Side-chain choices in a minibinder against an HPt domain-containing protein

The target was an HPt domain-containing protein from Bacteroidota.

Target sequence: MNADGKMTYIDLTNLKAISRDDSARMHKYLVQFEHLIPERTHQLEKALTDQNRLRIRQILHKMSPQLQFFGIQNIMVTVQRLEFEYETMSLLELEQLVNEIIVKLQGALFEVSEYIRLHFK

Starting binder: MKFSELVEKYLDAKDDDDELFEEILESLMINDDDDAENLIDEFIDIAKKKGSPNAKQLLRLLQ

Computed backbone of the complex, before any changes:
């Protein structure tokens, strides 16, 4: 829990703003994110296992709007490093950064699922 | 309709068209197509070129 007592992995400020106070729209986008994240996580895990650096970059680039709209905390520096340095990064550092992203995505998924359960039926 | 055509239609609209806004958001949020990896860059390029007030909210959030 951060200093504000808010969620640790996700900040919904941007999503609320683009939903324009429409709770049905916000619910739709949260459900879409909840379904999308497991697929992206599995794609990243497979690409890392295959040592397919280009695929890792492609997956992260496709995710970028979602990461920004859902306000996943402290992830964009890591994503940008992978997008620009994926070919030259050591295998150890590649694994560490991709796994850091996966942890943040898993935490965000939990928080989105809890938010949906508490605020939408 | 092509994403660039959707964006131009939204940016050229007299008023902020909420249905077109939502279509743009859905294209940016649900994009699973391998060819669509540049959609955010494309939106930003078109929106900056046109200078439309309709783009203000999304540009702030996407930059």
């Amino acid at each position: 829990m951060n200093a504000d007592g808010k969620m640790t992995y996700i900040d919904l400020t941007n999503l609320k703003a683009i939903s324009r106070d429409d709770s049905a729209r916000m619910h739709k986008y949260l459900v879409q994110f909840e379904h999308l994240i497991p697929e992206r996580t599995h794609q990243l895990e497979k690409a890392l296992t295959d040592q397919n650096r280009l695929r890792i970059r492609q997956i992260l680039h496709k995710m970028s709007p979602q990461l920004q709209f859902f306000g996943i905390q402290n992830i964009m520096v890591t994503v940008q490093r992978l997008e620009f340095e994926y070919e030259t990064m050591s295998l150890l550092e590649l694994e560490q950064l991709v796994n850091e992203i996966i942890v943040k995505l898993q935490g965000a998924l939990f928080e989105v699922s809890e938010y949906i359960r508490l605020h939408f039926k | 309709m092509k994403f660039s055509e959707l964006v131009e239609k939204y940016l050229d609209a007299k008023d902020d068209d909420d249905e077109l806004f939502e279509e743009i958001l859905e294209s940016l949020m649900i994009n699973d197509d391998d060819d669509a990896e540049n959609l955010i860059d494309e939106f930003i390029d078109i929106a900056k070129k046109k200078g439309s007030p309709n783009a203000k909210q999304l540009l702030r959030l996407l930059q």

All structures and binding outcomes described here were computed rather than measured.

Design 1. Phe21 to Lys and Met29 to Gln, applied to the starting binder, yielded a far looser predicted binder. In the binder's second helix, Phe21 had rested against target Ile18 and Arg20, and Met29 against target Tyr29, Phe69 and Phe70. The variant could not be placed reliably on the target. Polar side chains probably suited these largely nonpolar contacts poorly, though neither mutation was tested alone. The starting binder remained the baseline.

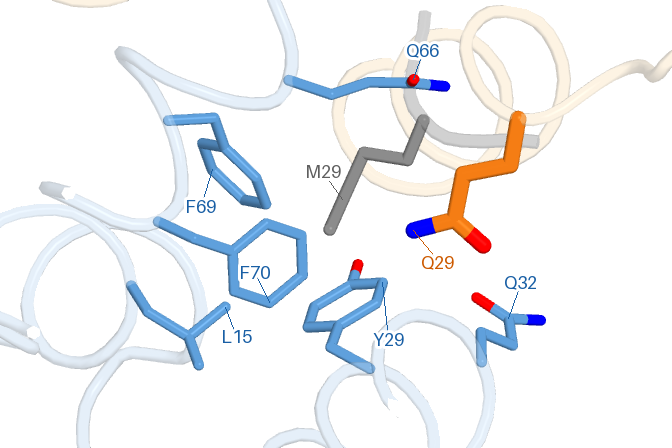
Binder Met29 to Gln, with the old side chain gray, the new one orange, and target residues including Tyr29, Phe69 and Phe70 blue. These views use one predicted model apiece and draw its polar contacts as dashes; a bond that most other predictions lack is treated as absent in the text.

Design 2. The mutant combining Phe21 to His with Leu61 to Ile was classified as enhancing predicted affinity. His21 made no lasting contact in this model. In the fourth helix, Ile61 kept leucine's contact with target Asn14 and also reached target Gln68 and Phe69. That broader packing may explain the gain, but the two effects were not separated. Both mutations entered the baseline.

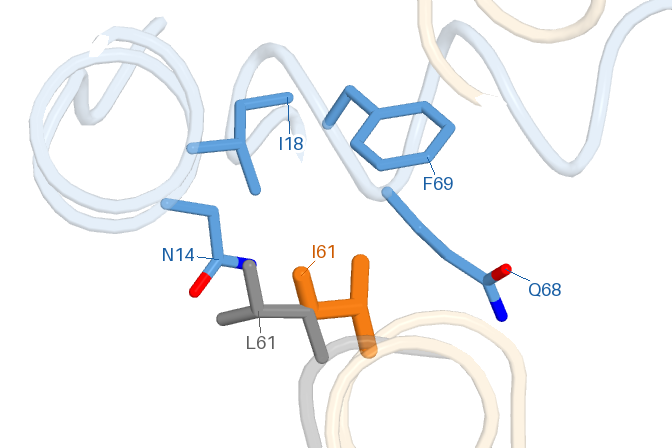
Binder Leu61 to Ile, beside target Asn14, Gln68 and Phe69.

Design 3. In predicted binding, the Glu26 to Ile variant was impaired. Isoleucine lay against target Tyr29 but gave up the salt bridge to target Lys28, and binder Ile61 and Leu62 lost contacts around target Gln68 and Phe69. Nonpolar packing apparently could not replace the charge pair, and the baseline stood.

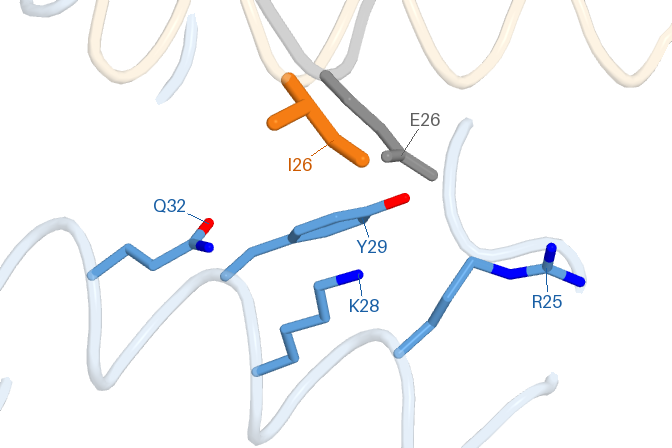
Binder Glu26 to Ile, beside target Lys28 and Tyr29.

Design 4. What Glu22 to Gln and Met29 to Lys produced was much weaker predicted binding. Glu22 had formed a salt bridge with target Arg25, while Met29 had nestled among target Leu15, Tyr29 and Phe69. No dependable bound structure emerged. Removing a charge pair while putting a charge into a hydrophobic site was a plausible cause, and neither mutation was kept.

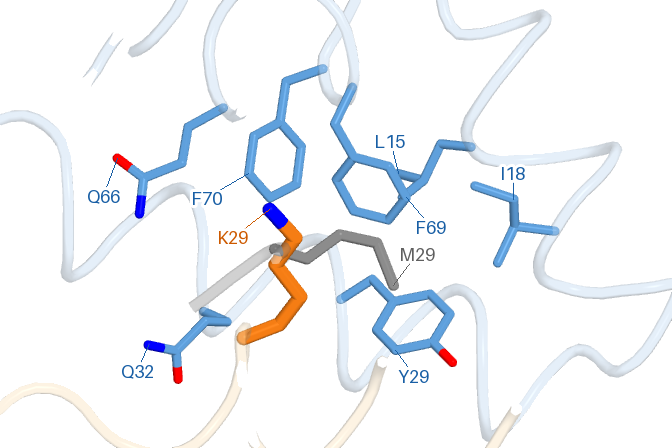
Binder Met29 to Lys, among target Leu15, Tyr29, Phe69 and Phe70.

Design 5. Glu26 to Asp, applied to the baseline, yielded a tighter predicted binder. The shorter acid preserved the salt bridge to target Lys28 and added a hydrogen bond to target Tyr29, while binder Leu28 gained contact with target Pro65. Together with design 3, this suggested that the position favored a negative charge held close to the helix. Asp26 was carried forward.

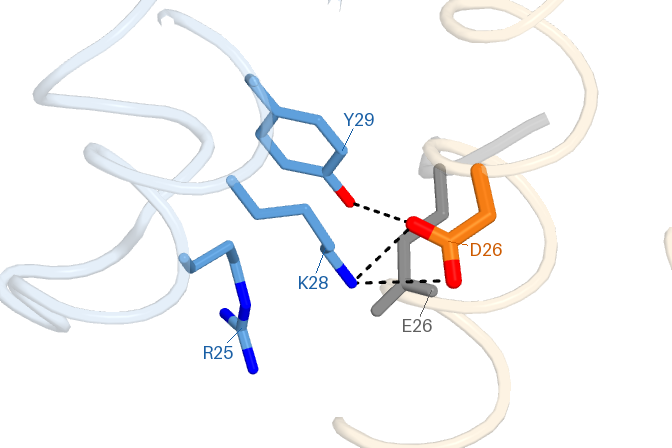
Binder Glu26 to Asp, with target Arg25, Lys28 and Tyr29.

Design 6. The Leu62 to Gln mutant was classified as sharply reducing predicted affinity. Leu62, in the fourth helix, had leaned on target Pro65 and Phe69 and made a backbone hydrogen bond to target Gln68. The variant's placement was too uncertain to assign contacts, but an amide was probably a poor partner for those nonpolar rings. The baseline kept leucine.

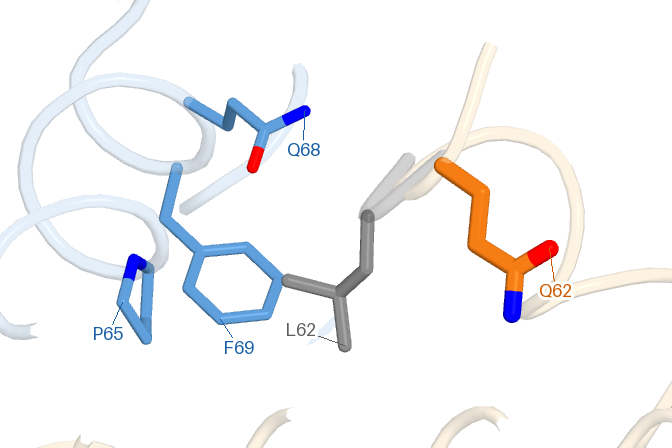
Binder Leu62 to Gln, overlaid on the earlier design's pose near target Pro65, Gln68 and Phe69.

Design 7. In modelled binding, the variant with Gln57 to Pro and Leu62 to Gln was severely impaired. Gln57 had contacted target Ala17 and Ile18, whereas proline only grazed the latter. Gln62 lost leucine's packing and merely brushed target Gln68. Proline may have disturbed the fourth helix, but the mutation at position 62 had already caused a large loss alone. Both were dropped.

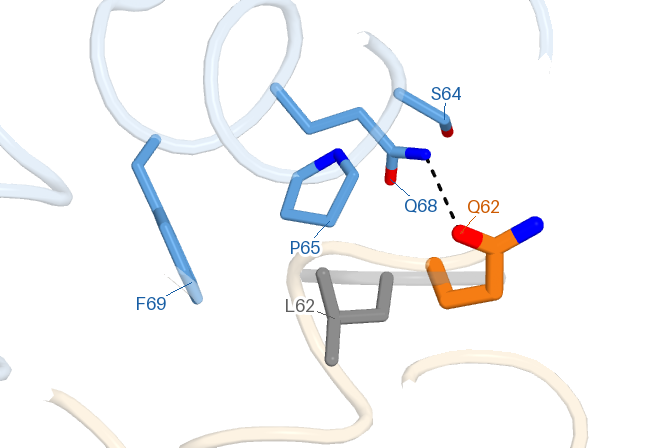
Binder Leu62 to Gln, with target Ser64, Pro65, Gln68 and Phe69.

Design 8. What Leu25 to Val produced was tighter predicted binding. From the second helix, valine still met target Ile18 and Tyr29 but no longer reached target Phe69. Binder His21 exchanged a hydrogen bond to the backbone of target Ile18 for packing against that residue, and binder Glu37 lost contact with target Gln58. The smaller side chain may have let the helix settle differently, although the contacts gave no clear explanation. Val25 joined the baseline.

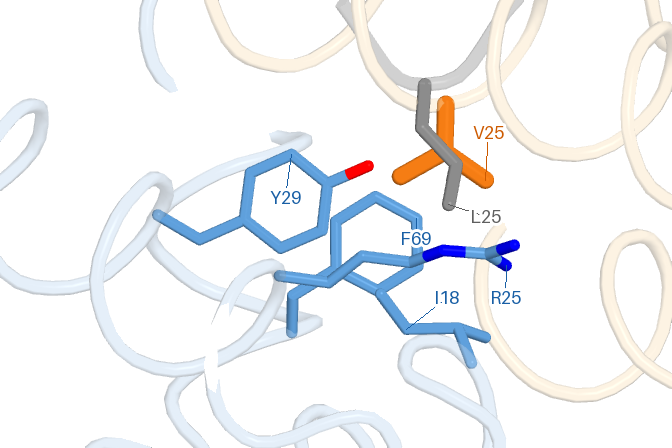
Binder Leu25 to Val, near target Ile18, Tyr29 and Phe69.

Design 9. Ala36 to Asp and Ile40 to Val, applied together, yielded a binder predicted to hold more tightly. In a binder loop, Asp36 largely gave up alanine's contact with target Lys62. In the third helix, Val40 stayed on target Pro65 but left target Ser64. The gains lay nearby: binder Asn31 met target Pro65, binder Asp32 formed a salt bridge with target Lys62, and binder Asn38 hydrogen-bonded to the backbone of target His61. These loop contacts perhaps outweighed the loss of a backbone hydrogen bond between binder Ile61 and target Gln68. Both mutations were carried forward.

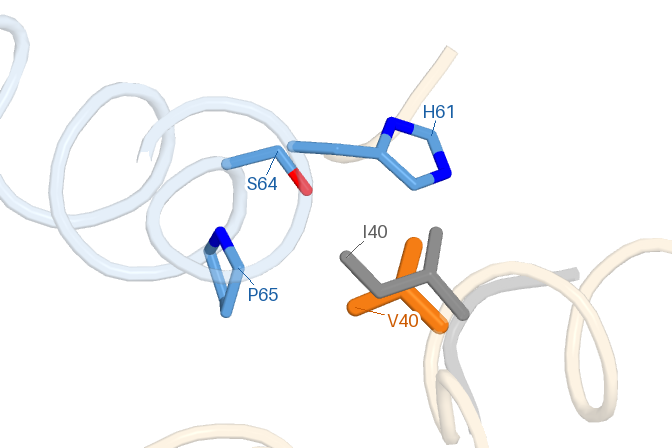
Binder Ile40 to Val, beside target His61, Ser64 and Pro65.

Design 10. The mutant with His21 to Arg and Asp32 to Pro was classified as greatly reducing predicted affinity. Arg21 still lay against target Ile18 and Arg20, but it lost histidine's hydrogen bond to the latter and brought positive charge near target Arg20 and Arg25. Pro32 replaced the salt bridge to target Lys62 with a backbone hydrogen bond. Repulsion and the missing charge pair could both have contributed, and the baseline stood.

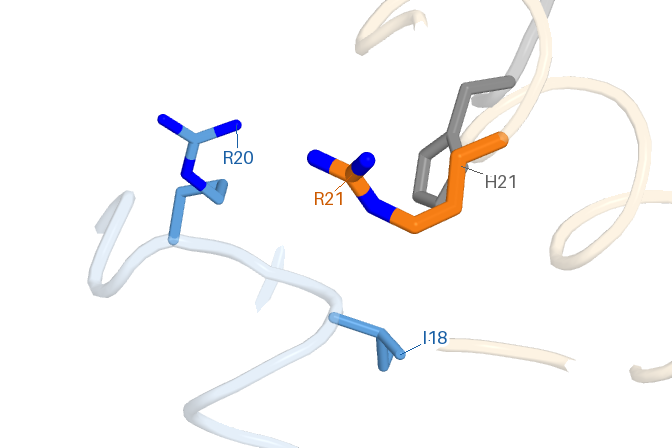
Binder His21 to Arg, beside target Ile18 and Arg20.

Design 11. In predicted binding, the variant with Asn38 to Gly and Val40 to Ala was essentially unchanged. Glycine lost the hydrogen bonds and packing with target His61, alanine scarcely reached target Pro65, and binder Asp32 lost its salt bridge. New contacts from binder Glu37 and Asp41 to target His61 may have compensated. Neither mutation was adopted.

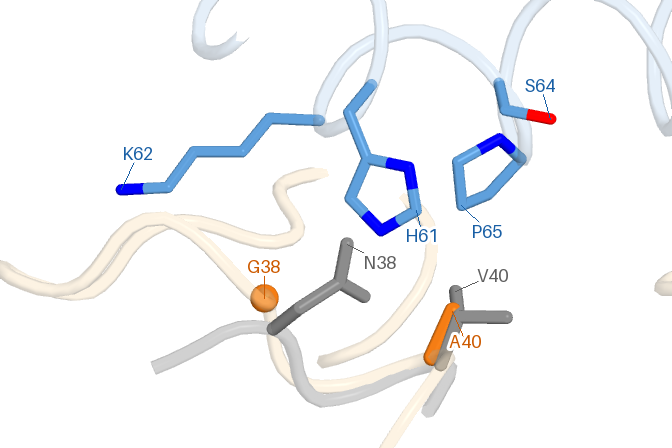
Binder Asn38 to Gly and Val40 to Ala, near target His61, Lys62 and Pro65.

Design 12. What Ala13 to Ile and Asn38 to Gly produced was far weaker computed binding. Loop position 13 had no persistent target contact before or after, and Gly38 again lost hold of target His61. Binder Asp16, Asp18 and Glu22 lost salt bridges to target Arg20, Arg25 and Lys28, respectively, although binder Asp26 and Leu28 gained contacts. An indirect effect of Ile13 was possible but unproven, since Gly38 had been tolerated only alongside Ala40. The baseline was retained.

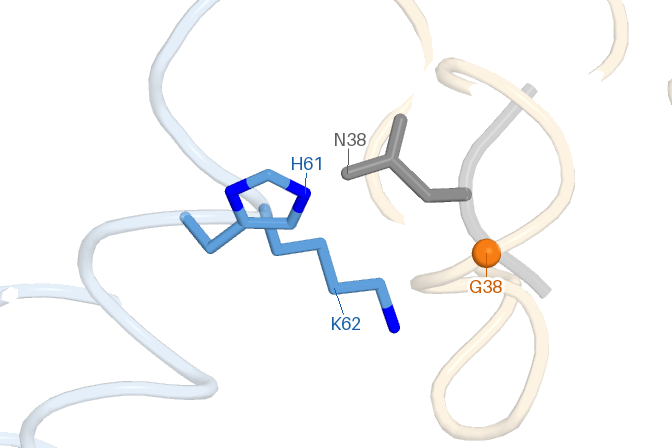
Binder Asn38 to Gly, beside target His61 and Lys62.

Design 13. Val25 to Ile and Gln57 to Tyr, applied to the baseline, yielded a looser predicted binder. Like valine, Ile25 touched target Ile18 and Tyr29. Tyr57 replaced glancing contacts with a hydrogen bond to target Asn14 and packing against target Ala17. These contacts did not account for the decline, and both mutations were set aside.

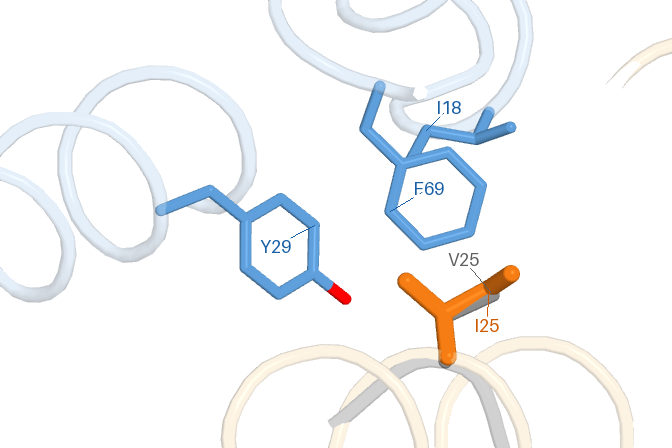
Binder Val25 to Ile, near target Ile18, Tyr29 and Phe69.

Design 14. The His21 to Met mutant was classified as strongly reducing predicted affinity. Histidine had lain against target Ile18 and Arg20 and hydrogen-bonded to the arginine, whereas methionine found no stable partner. Binder Asn38 and Asp41 each lost a hydrogen bond to target His61, though binder Asp34 gained a salt bridge to target Lys62. A compact polar ring seemed to fit better than a flexible chain, and His21 stayed.

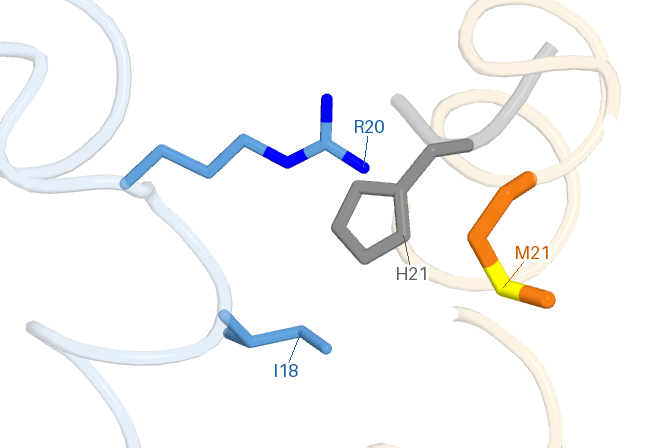
Binder His21 to Met, beside target Ile18 and Arg20.

Design 15. In computed binding, the Leu62 to Asn variant was heavily impaired. Asparagine lost the packing against target Pro65 and Phe69 and only skimmed target Gln68. Binder Asn31 and Asp33 gained backbone hydrogen bonds, but binder Asp32 lost its salt bridge. As with glutamine, the likely cost was lost hydrophobic contact, and Leu62 remained.

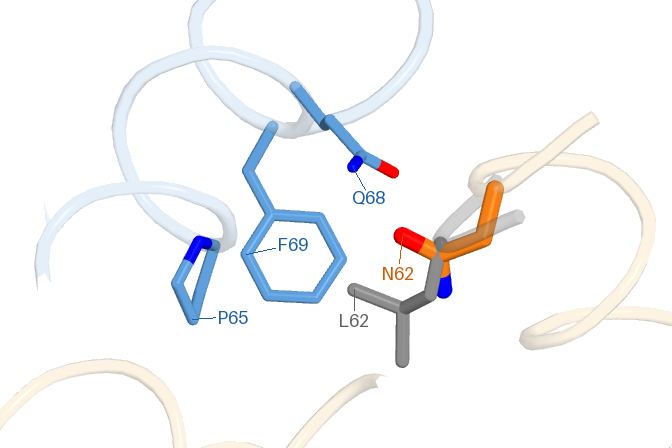
Binder Leu62 to Asn, near target Pro65, Gln68 and Phe69.

Design 16. What Val40 to Phe produced was weaker predicted binding. The ring reached target Ser64 as well as Pro65, but binder Asp32 lost its salt bridge to target Lys62, and binder Asn38 its hydrogen bond to the backbone of target His61. The added bulk may have displaced the neighboring loop. The baseline kept valine.

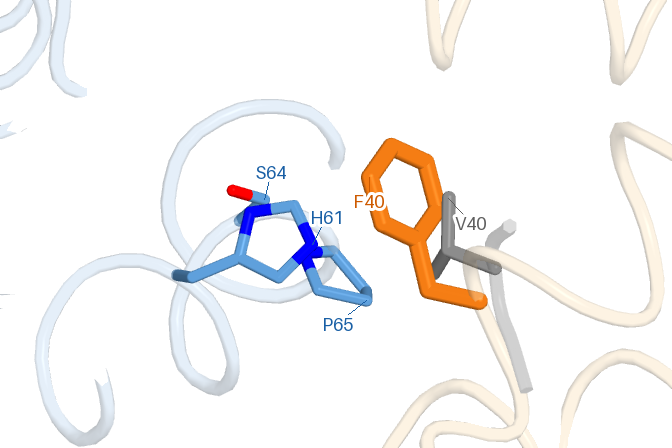
Binder Val40 to Phe, beside target His61, Ser64 and Pro65.

The best binder overall was design 9, predicted to bind far better than the start. It carried Phe21 to His, Leu25 to Val, Glu26 to Asp, Ala36 to Asp, Ile40 to Val and Leu61 to Ile.

Final binder: MKFSELVEKYLDAKDDDDELHEEIVDSLMINDDDDDENLVDEFIDIAKKKGSPNAKQLLRILQ

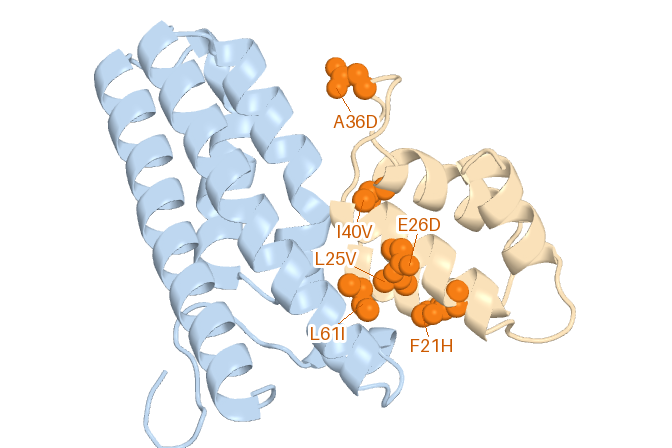
The final complex, with the target pale blue, the binder pale orange, and side chains that differ from the start as orange spheres.

Against this target, the predictions favored a hydrophobic center: binder Leu28, Met29, Leu58, Ile61 and Leu62 around target Phe69, a compact Val25 against target Ile18 and Tyr29, and a modest side chain such as Val40 on target Pro65. Around that center they favored acids, with binder Asp16, Asp18, Glu22 and Asp26 facing target Arg20, Arg25 and Lys28, and binder Asp32 facing target Lys62. Histidine suited binder position 21, beside target Ile18 and Arg20, while binder Asn38 and Asp41 supplied hydrogen bonds to target His61.

In the binder, the predictions argued against amides at position 62, removal of the acid at 26, methionine at 21 and a bulky ring at 40. They also disfavored positive charge at 21 and polar or charged side chains at 29, although that evidence came only from paired mutations.